# Designing an antibody Fv against a DUF1540 domain-containing protein

Target, from unclassified Candidatus Omnitrophota: MDMKMPAVNQCNADQCAYNSDNQCHAIAITIGDENNPLCDTAFKYSTKGGVPELAGSVGACKVTSCKLNKSLECSSGGIEVKMHSNNPACNTFQTK

Starting design, numbered sequentially along each chain: VH: QVQLQETGGGLVQPGGSMKISCVTSGFTFSKYFMSWVRQSPGKGLEWVAEIAMKRNGGTTYYAPSVKGRFTVSRDDSQNMVYLQMNNLRAEDTGIYYCAQVNIPQPALPYWGQGTTVTVSS VL: DIVLTQTPLTLPVSPGQRATISCRASQSLLLFRINYLNWYQQKPGQPPKLLVHAASKLHSGVPARFSGSGSGTDFTLTIHPVEPEDFATYYCQQHYEPPWTFGGGTKLEIK

The predicted pose of the binder on its target:
Amino acid sequence: MDMKMPAVNQCNADQCAYNSDNQCHAIAITIGDENNPLCDTAFKYSTKGGVPELAGSVGACKVTSCKLNKSLECSSGGIEVKMHSNNPACNTFQTK
Amino acid sequence: QVQLQETGGGLVQPGGSMKISCVTSGFTFSKYFMSWVRQSPGKGLEWVAEIAMKRNGGTTYYAPSVKGRFTVSRDDSQNMVYLQMNNLRAEDTGIYYCAQVNIPQPALPYWGQGTTVTVSS
Amino acid sequence: DIVLTQTPLTLPVSPGQRATISCRASQSLLLFRINYLNWYQQKPGQPPKLLVHAASKLHSGVPARFSGSGSGTDFTLTIHPVEPEDFATYYCQQHYEPPWTFGGGTKLEIK
Repeated sequence: MDMKMPAVNQCNADQCAYNSDNQCHAIAITIGDENNPLCDTAFKYSTKGGVPELAGSVGACKVTSCKLNKSLECSSGGIEVKMHSNNPACNTFQTK
Repeated sequence: QVQLQETGGGLVQPGGSMKISCVTSGFTFSKYFMSWVRQSPGKGLEWVAEIAMKRNGGTTYYAPSVKGRFTVSRDDSQNMVYLQMNNLRAEDTGIYYCAQVNIPQPALPYWGQGTTVTVSS
Repeated sequence: DIVLTQTPLTLPVSPGQRATISCRASQSLLLFRINYLNWYQQKPGQPPKLLVHAASKLHSGVPARFSGSGSGTDFTLTIHPVEPEDFATYYCQQHYEPPWTFGGGTKLEIK
């Protein structure tokens, strides 16, 4: 049974090990550093990983203050991740 | 028990070549990046080379001081990582360690005992 | 290349005292909420041993008297209380960008 996960439509965290061509290639990411709406999967490394032929999806969201968070899952049609200083933020986050 | 053991060090003349090896056990070798780090007598530590998992294309990286002269490789069927060192110089003298690379918060948690390479002029 | 400057070069302390070792990076090591700075201990005749990764996270099996702190460019390893087995050389190491570089070391000596 395939779960329908929101896509990561764009990610400009180009130093992330999962990012090629401003696209996330991790099979699934987690959003939320506790209640902060940040990608918790991102890390820096020189070697790129992930699955190059697939676009990343949101596997879980820990941000309970987000309007789009339904039962710890993202209910959006897709998200955008953008760097804010040193933080890969979910730019689709909406305050309740 | 994670174990790493380097072998193959010894005395070599400047301009010479040497291949050192690192045998590993106690972890799934093919799922880890591996690094070589050297230590000069009386000096600190210098990273030398790193090799990715074959699943990640087996990409290699080298310190500028050794690039073009050293080649890192791996044999996942034997749990071995190698360092081929060509055109050796006096400044390459030191103790050579192999180390497991931990990701995604990178660090070198497990090191071998080291093998000594002496480039005598 | 990222240069790591450790101070002091030699740190004399007595057992039971607090030891504080500094590492300064030539550029910020912070990205994605991770400080790419590690600490290692090395005793004579032995390979380095990982103590701290990501600036502040203790490696498994490391005693709680060791702690790492700092962010960006300034980092500190603290040992309190110093035990007899802690007299060794300590290295910081950045894993932010290749070449991965080490500090010059701080030798913790009995006072």

All structures and binding outcomes here are computed predictions, and none comes from an experiment.

## Light H95->T

Does light H95->T improve predicted binding?

Result: No, it is a large regression, with no reliable pose. Light H95, in CDR-L3, only grazes target Y45. Threonine may leave a gap there, but so faint a contact hardly explains the loss.

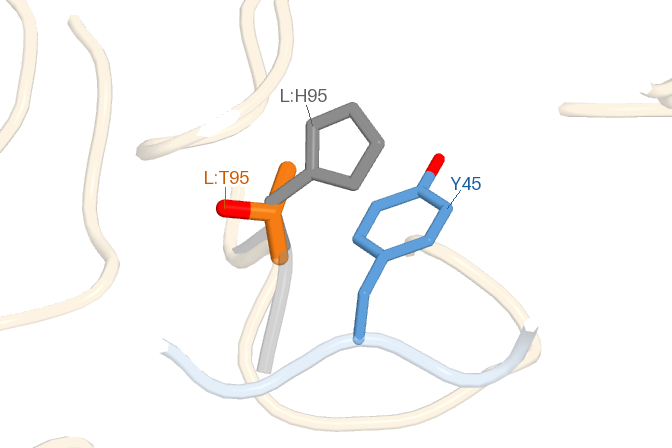
Light H95->T overlaid on the earlier pose near target Y45, with the old side chain gray, the new orange and target residues blue. In every panel, a dashed line is a polar contact in that particular model; the discussion ignores those that don't recur across predictions.

## Heavy V101->T, Q105->I; light Y36->F, E97->D

In what direction would these changes move predicted binding?

Result: Sharply downward, and the pose becomes uncertain. Phenylalanine lacks the hydroxyl with which light Y36 hydrogen-bonds to the backbone of target K44. The other positions touch the target faintly at most, so that bond is a suspect, though untested alone.

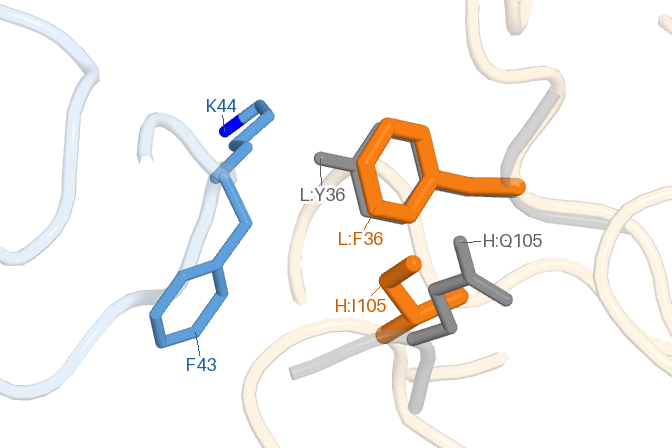
Light Y36->F and heavy Q105->I overlaid on the earlier pose, with target F43 and K44.

## Light L31->D, F32->S, I34->L, Y96->H

Is this mutant expected to hurt binding?

Result: Yes, badly, and no dependable complex emerges. In CDR-L1, light L31 and F32 cover a patch including target Q15, K44 and, for F32, M83 and P88. Small polar replacements probably strip away that packing, although light Y96, against target K44, changes too.

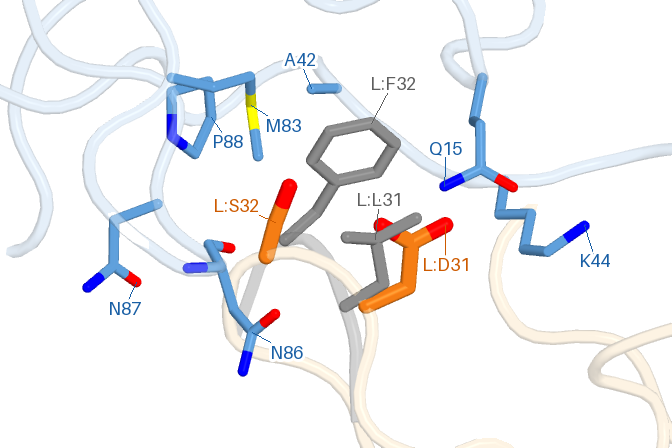
Light F32->S and L31->D overlaid on the earlier pose, with target Q15, K44, M83 and neighbors.

## Light H95->F

If the working design acquires light H95->F, which way does predicted binding go?

Result: Far down, again without a trustworthy pose. Neither a small polar residue nor a nonpolar ring replaces histidine near target Y45, suggesting that its shape and ring nitrogens matter together.

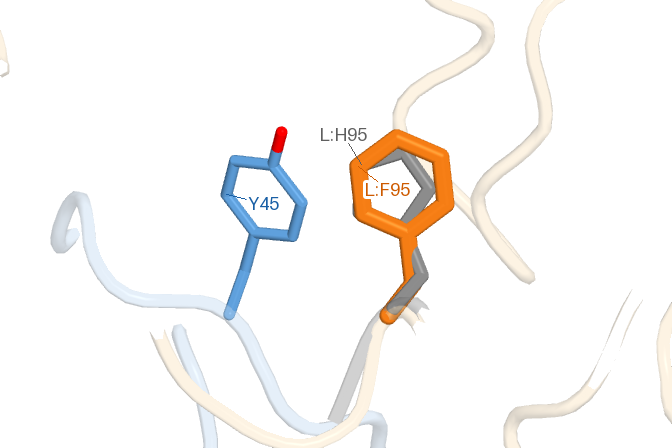
Light H95->F overlaid on the earlier pose, with target Y45.

## Light R33->Y

Would light R33->Y be expected to raise or lower binding?

Result: Lower it greatly, leaving the placement unresolved. Light R33 forms salt bridges with target D33 and D40. Neutral tyrosine cannot balance this acidic patch, a likely cause.

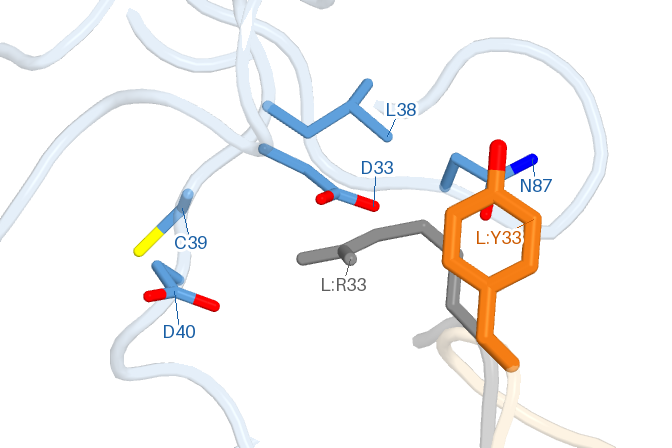
Light R33->Y, with target D33, L38, C39, D40 and N87.

## Heavy F33->Y

Is heavy F33->Y a predicted improvement?

Result: No, it is about equal and is not kept. Either ring at this CDR-H1 position rests against target Y45 and T47, and the added hydroxyl finds no evident partner.

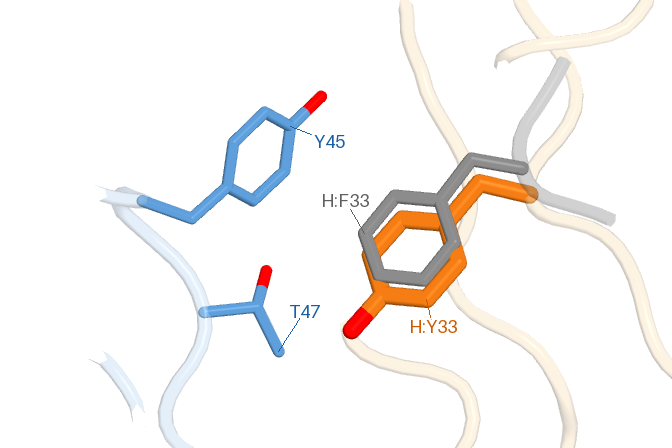
Heavy F33->Y, with target Y45 and T47.

## Heavy F33->L, I103->M, P104->Y; light W100->Y

Where would these changes take predicted binding?

Result: Upward, and this mutant becomes the working design. In CDR-H3, heavy M103 keeps isoleucine's contacts with target F43 and Y45 and also reaches T47, which heavy L33 releases. Heavy Y104 lies against target F43, as proline did. Light Y100 loosens its contact with target Y45, while light H95 gains a hydrogen bond to it. Repacking around that tyrosine may explain the gain, but no single change can be credited.

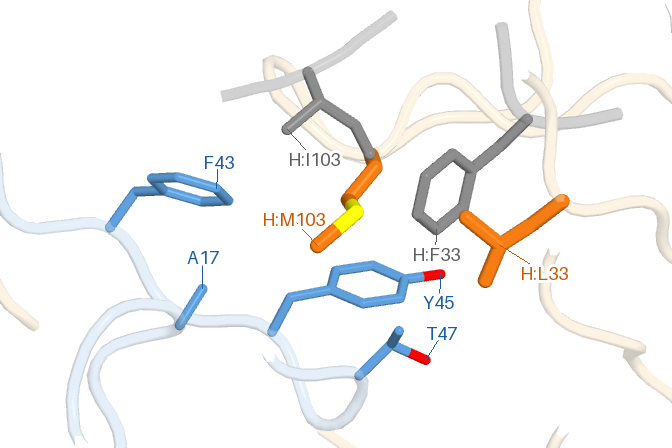
Heavy I103->M and F33->L, with target A17, F43, Y45 and T47.

## Heavy V101->S; light L30->V, Y36->L, Y96->F

Does this combination harm predicted binding?

Result: Yes, severely, and the model cannot settle on a pose. Light Y36 and Y96 both hold target K44. Leucine removes the ring and hydroxyl at light 36, whereas phenylalanine could preserve the backbone bond at light 96. The other positions are peripheral, so light 36 is the likeliest culprit, though unproven.

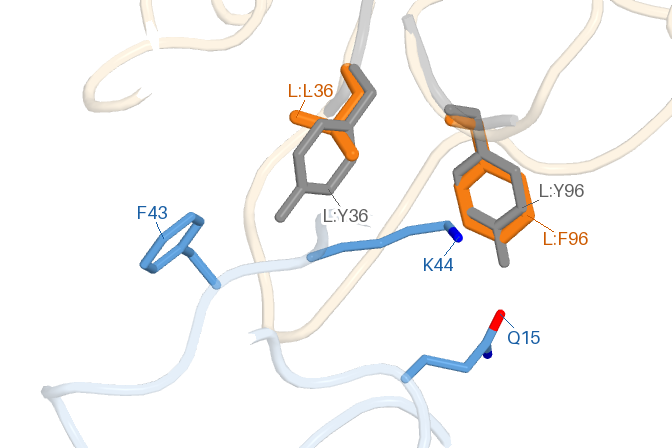
Light Y36->L and Y96->F overlaid on the earlier pose, with target Q15, F43 and K44.

## Heavy M103->L

Suppose the working design takes heavy M103->L: how does predicted binding respond?

Result: It falls steeply, with no credible pose. Heavy M103 fits against target F43, Y45 and T47. Isoleucine served in the starting design, so leucine's particular shape may be the problem in these surroundings.

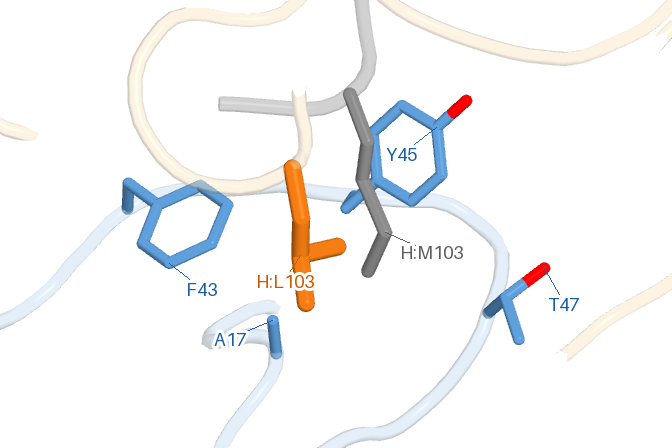
Heavy M103->L, with target A17, F43, Y45 and T47.

## Heavy A52->M, N56->T, P106->T; light F32->L

Should this mutant raise or lower predicted binding?

Result: Lower it greatly, and the docking becomes uncertain. Heavy A52 and N56 meet target T47, with N56 also bonding to the backbone of target K48. Heavy P106 touches target Y45, and light F32 fills a broad patch. All these contacts are at risk, so blame cannot be assigned.

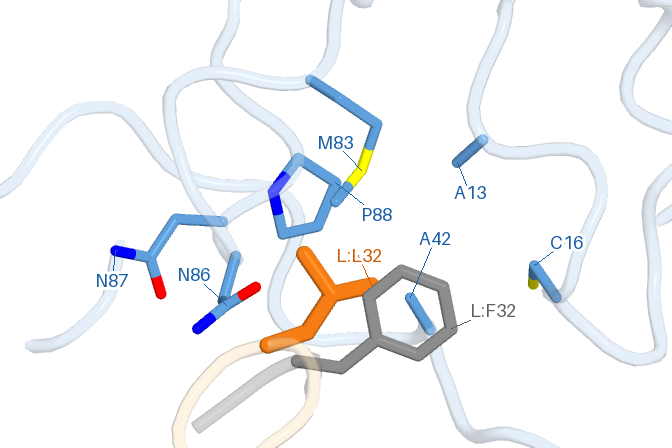
Light F32->L overlaid on the earlier pose, with target A42, M83, P88 and neighbors.

## Light L31->W

Does light L31->W represent a gain in predicted binding?

Result: No, it comes out about level and is set aside. Tryptophan hydrogen-bonds to target Q15 and spreads onto C16, A42, F43 and M83. Meanwhile, light F32 leaves target A13, Q15 and C16 for L38, C39 and D40. The rings may mostly be trading territory.

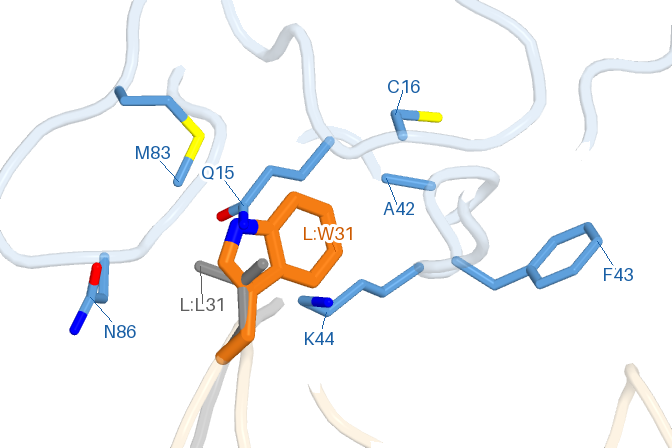
Light L31->W, with target Q15, C16, F43, M83 and neighbors.

## Heavy Q105->P

In what direction, if any, does heavy Q105->P shift predicted binding?

Result: Upward, and it is carried forward. Neither residue makes lasting contact with the target, so proline may act by stiffening CDR-H3. Elsewhere, light R33 gains contact with target N87 and a hydrogen bond to the backbone of C39, while heavy M103 leaves target F43.

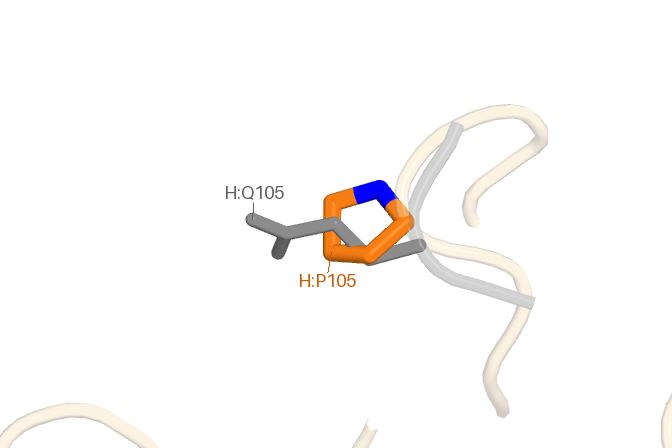
Heavy Q105->P, with no target residue near enough to draw.

## Heavy E50->W; light R33->Y, Y96->E, Y100->W

Would these changes be expected to weaken binding?

Result: Yes, greatly, with no convincing pose. The mutant gives up heavy E50's hydrogen bond to target Y45, light Y96's ring against target K44, and light R33's salt bridges. Light R33->Y was damaging alone and may suffice here.

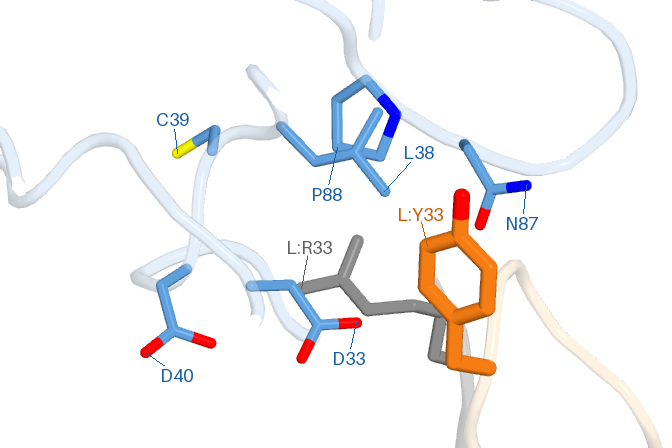
Light R33->Y overlaid on the earlier pose, with target D33, D40 and neighbors.

## Light Y36->H

With light H36 in place of Y36, which way would predicted binding move?

Result: Far downward, and the pose is no longer reliable. Histidine can donate a hydrogen bond but is probably too short to reach the backbone of target K44. This fits the losses in the combinations carrying phenylalanine or leucine here.

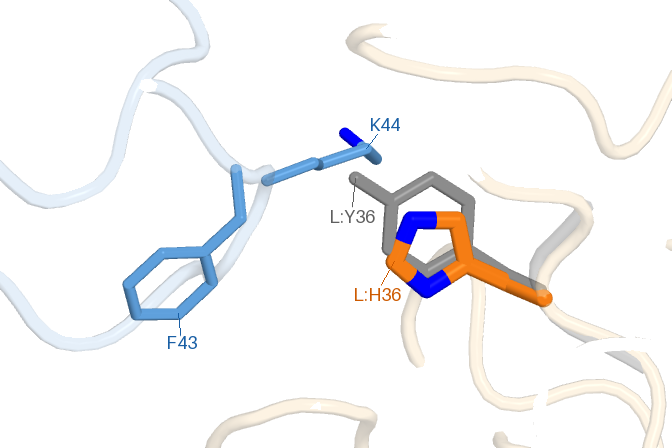
Light Y36->H overlaid on the earlier pose, with target F43 and K44.

## Light L31->W, with heavy P105 present

Does light L31->W raise or lower predicted binding in this background?

Result: It raises it, and joins the working design. Tryptophan makes the same contacts as before, reaching beyond leucine's footprint. Now light L30 also gains a backbone hydrogen bond to target N86, heavy E50 bonds to target T47, and light F32 reaches target D33, though heavy N56 and M103 stop packing against T47. Only heavy P105 distinguishes the backgrounds, suggesting that tryptophan's value depends on how the other loops sit.

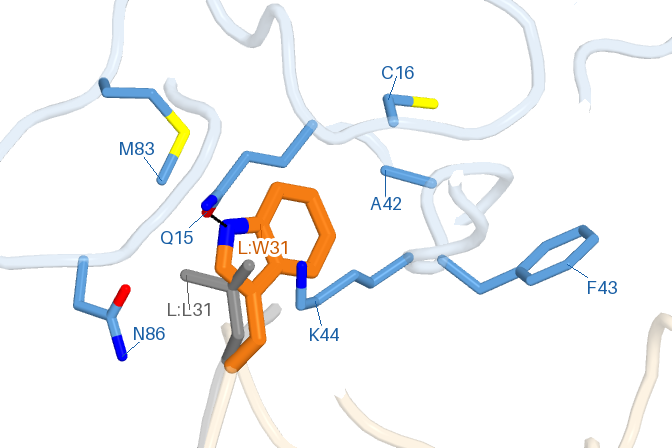
Light L31->W, with target Q15, A42, K44, N86 and neighbors.

## Light F32->L

Is predicted binding better with light F32->L?

Result: No, it is much worse. Leucine keeps the backbone bond to target N86 and contacts with L38, N87 and P88, but loses target D33 and picks up A42. Light R33 loses its hold on target D40, gaining a salt bridge to target E34. The phenyl ring may help position that arginine.

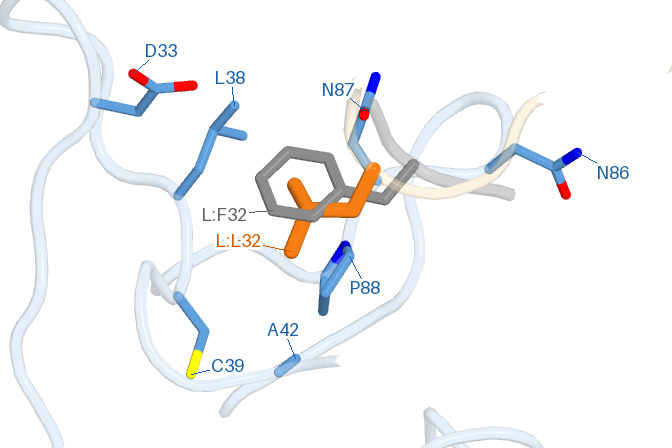
Light F32->L, with target D33, L38, N86, P88 and neighbors.

## Light I34->A

What would light I34->A do to predicted binding?

Result: It stays about the same, and the change is not kept. Light I34 only brushes target F43, and alanine gives up that apparently dispensable contact.

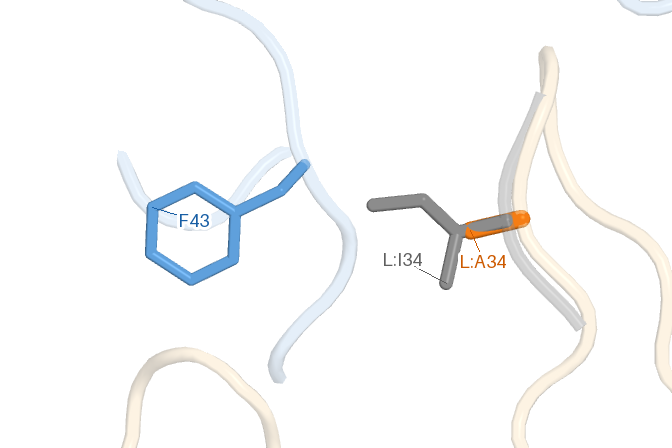
Light I34->A, with target F43.

## What this target wants from a binder

The best design carries heavy F33->L, I103->M, P104->Y and Q105->P, plus light L31->W and W100->Y. It is predicted to bind far better than the start, with a confidently modelled interface.

Final design: VH: QVQLQETGGGLVQPGGSMKISCVTSGFTFSKYLMSWVRQSPGKGLEWVAEIAMKRNGGTTYYAPSVKGRFTVSRDDSQNMVYLQMNNLRAEDTGIYYCAQVNMYPPALPYWGQGTTVTVSS VL: DIVLTQTPLTLPVSPGQRATISCRASQSLLWFRINYLNWYQQKPGQPPKLLVHAASKLHSGVPARFSGSGSGTDFTLTIHPVEPEDFATYYCQQHYEPPYTFGGGTKLEIK

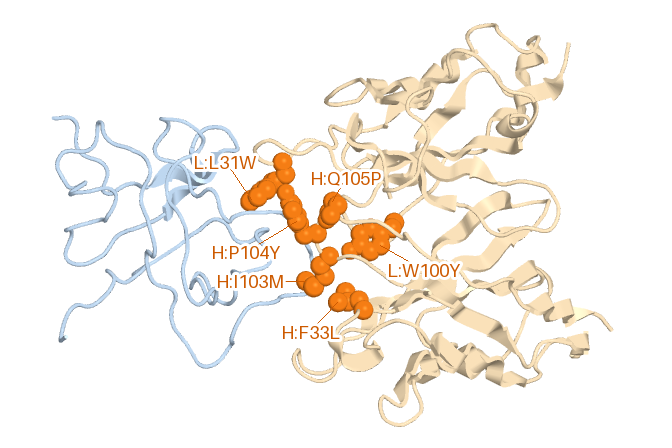
The final complex, with the target pale blue, the binder pale orange and side chains differing from the start as orange spheres.

The predictions favor large aromatics followed by a positive charge in CDR-L1. Light W31 covers the patch around target Q15, F43 and M83, and helps once heavy P105 is present. Light F32 lies against target L38 and P88, and light R33 pairs with target D33 and D40. Light Y36 and Y96 hold target K44, with tyrosine's reach and hydroxyl apparently needed at 36.

Around target Y45, the models favor hydrogen bonds from light H95 and heavy E50, enclosed by nonpolar heavy L33, M103 and P106. Heavy Y104 covers target F43, and proline is favored beside it at 105, despite making no contact.

Heavy 33 and light 34 tolerate some variation. The predictions argue against removing the charge at light 33, shrinking light 32 or 36, replacing light H95, or putting leucine at heavy 103.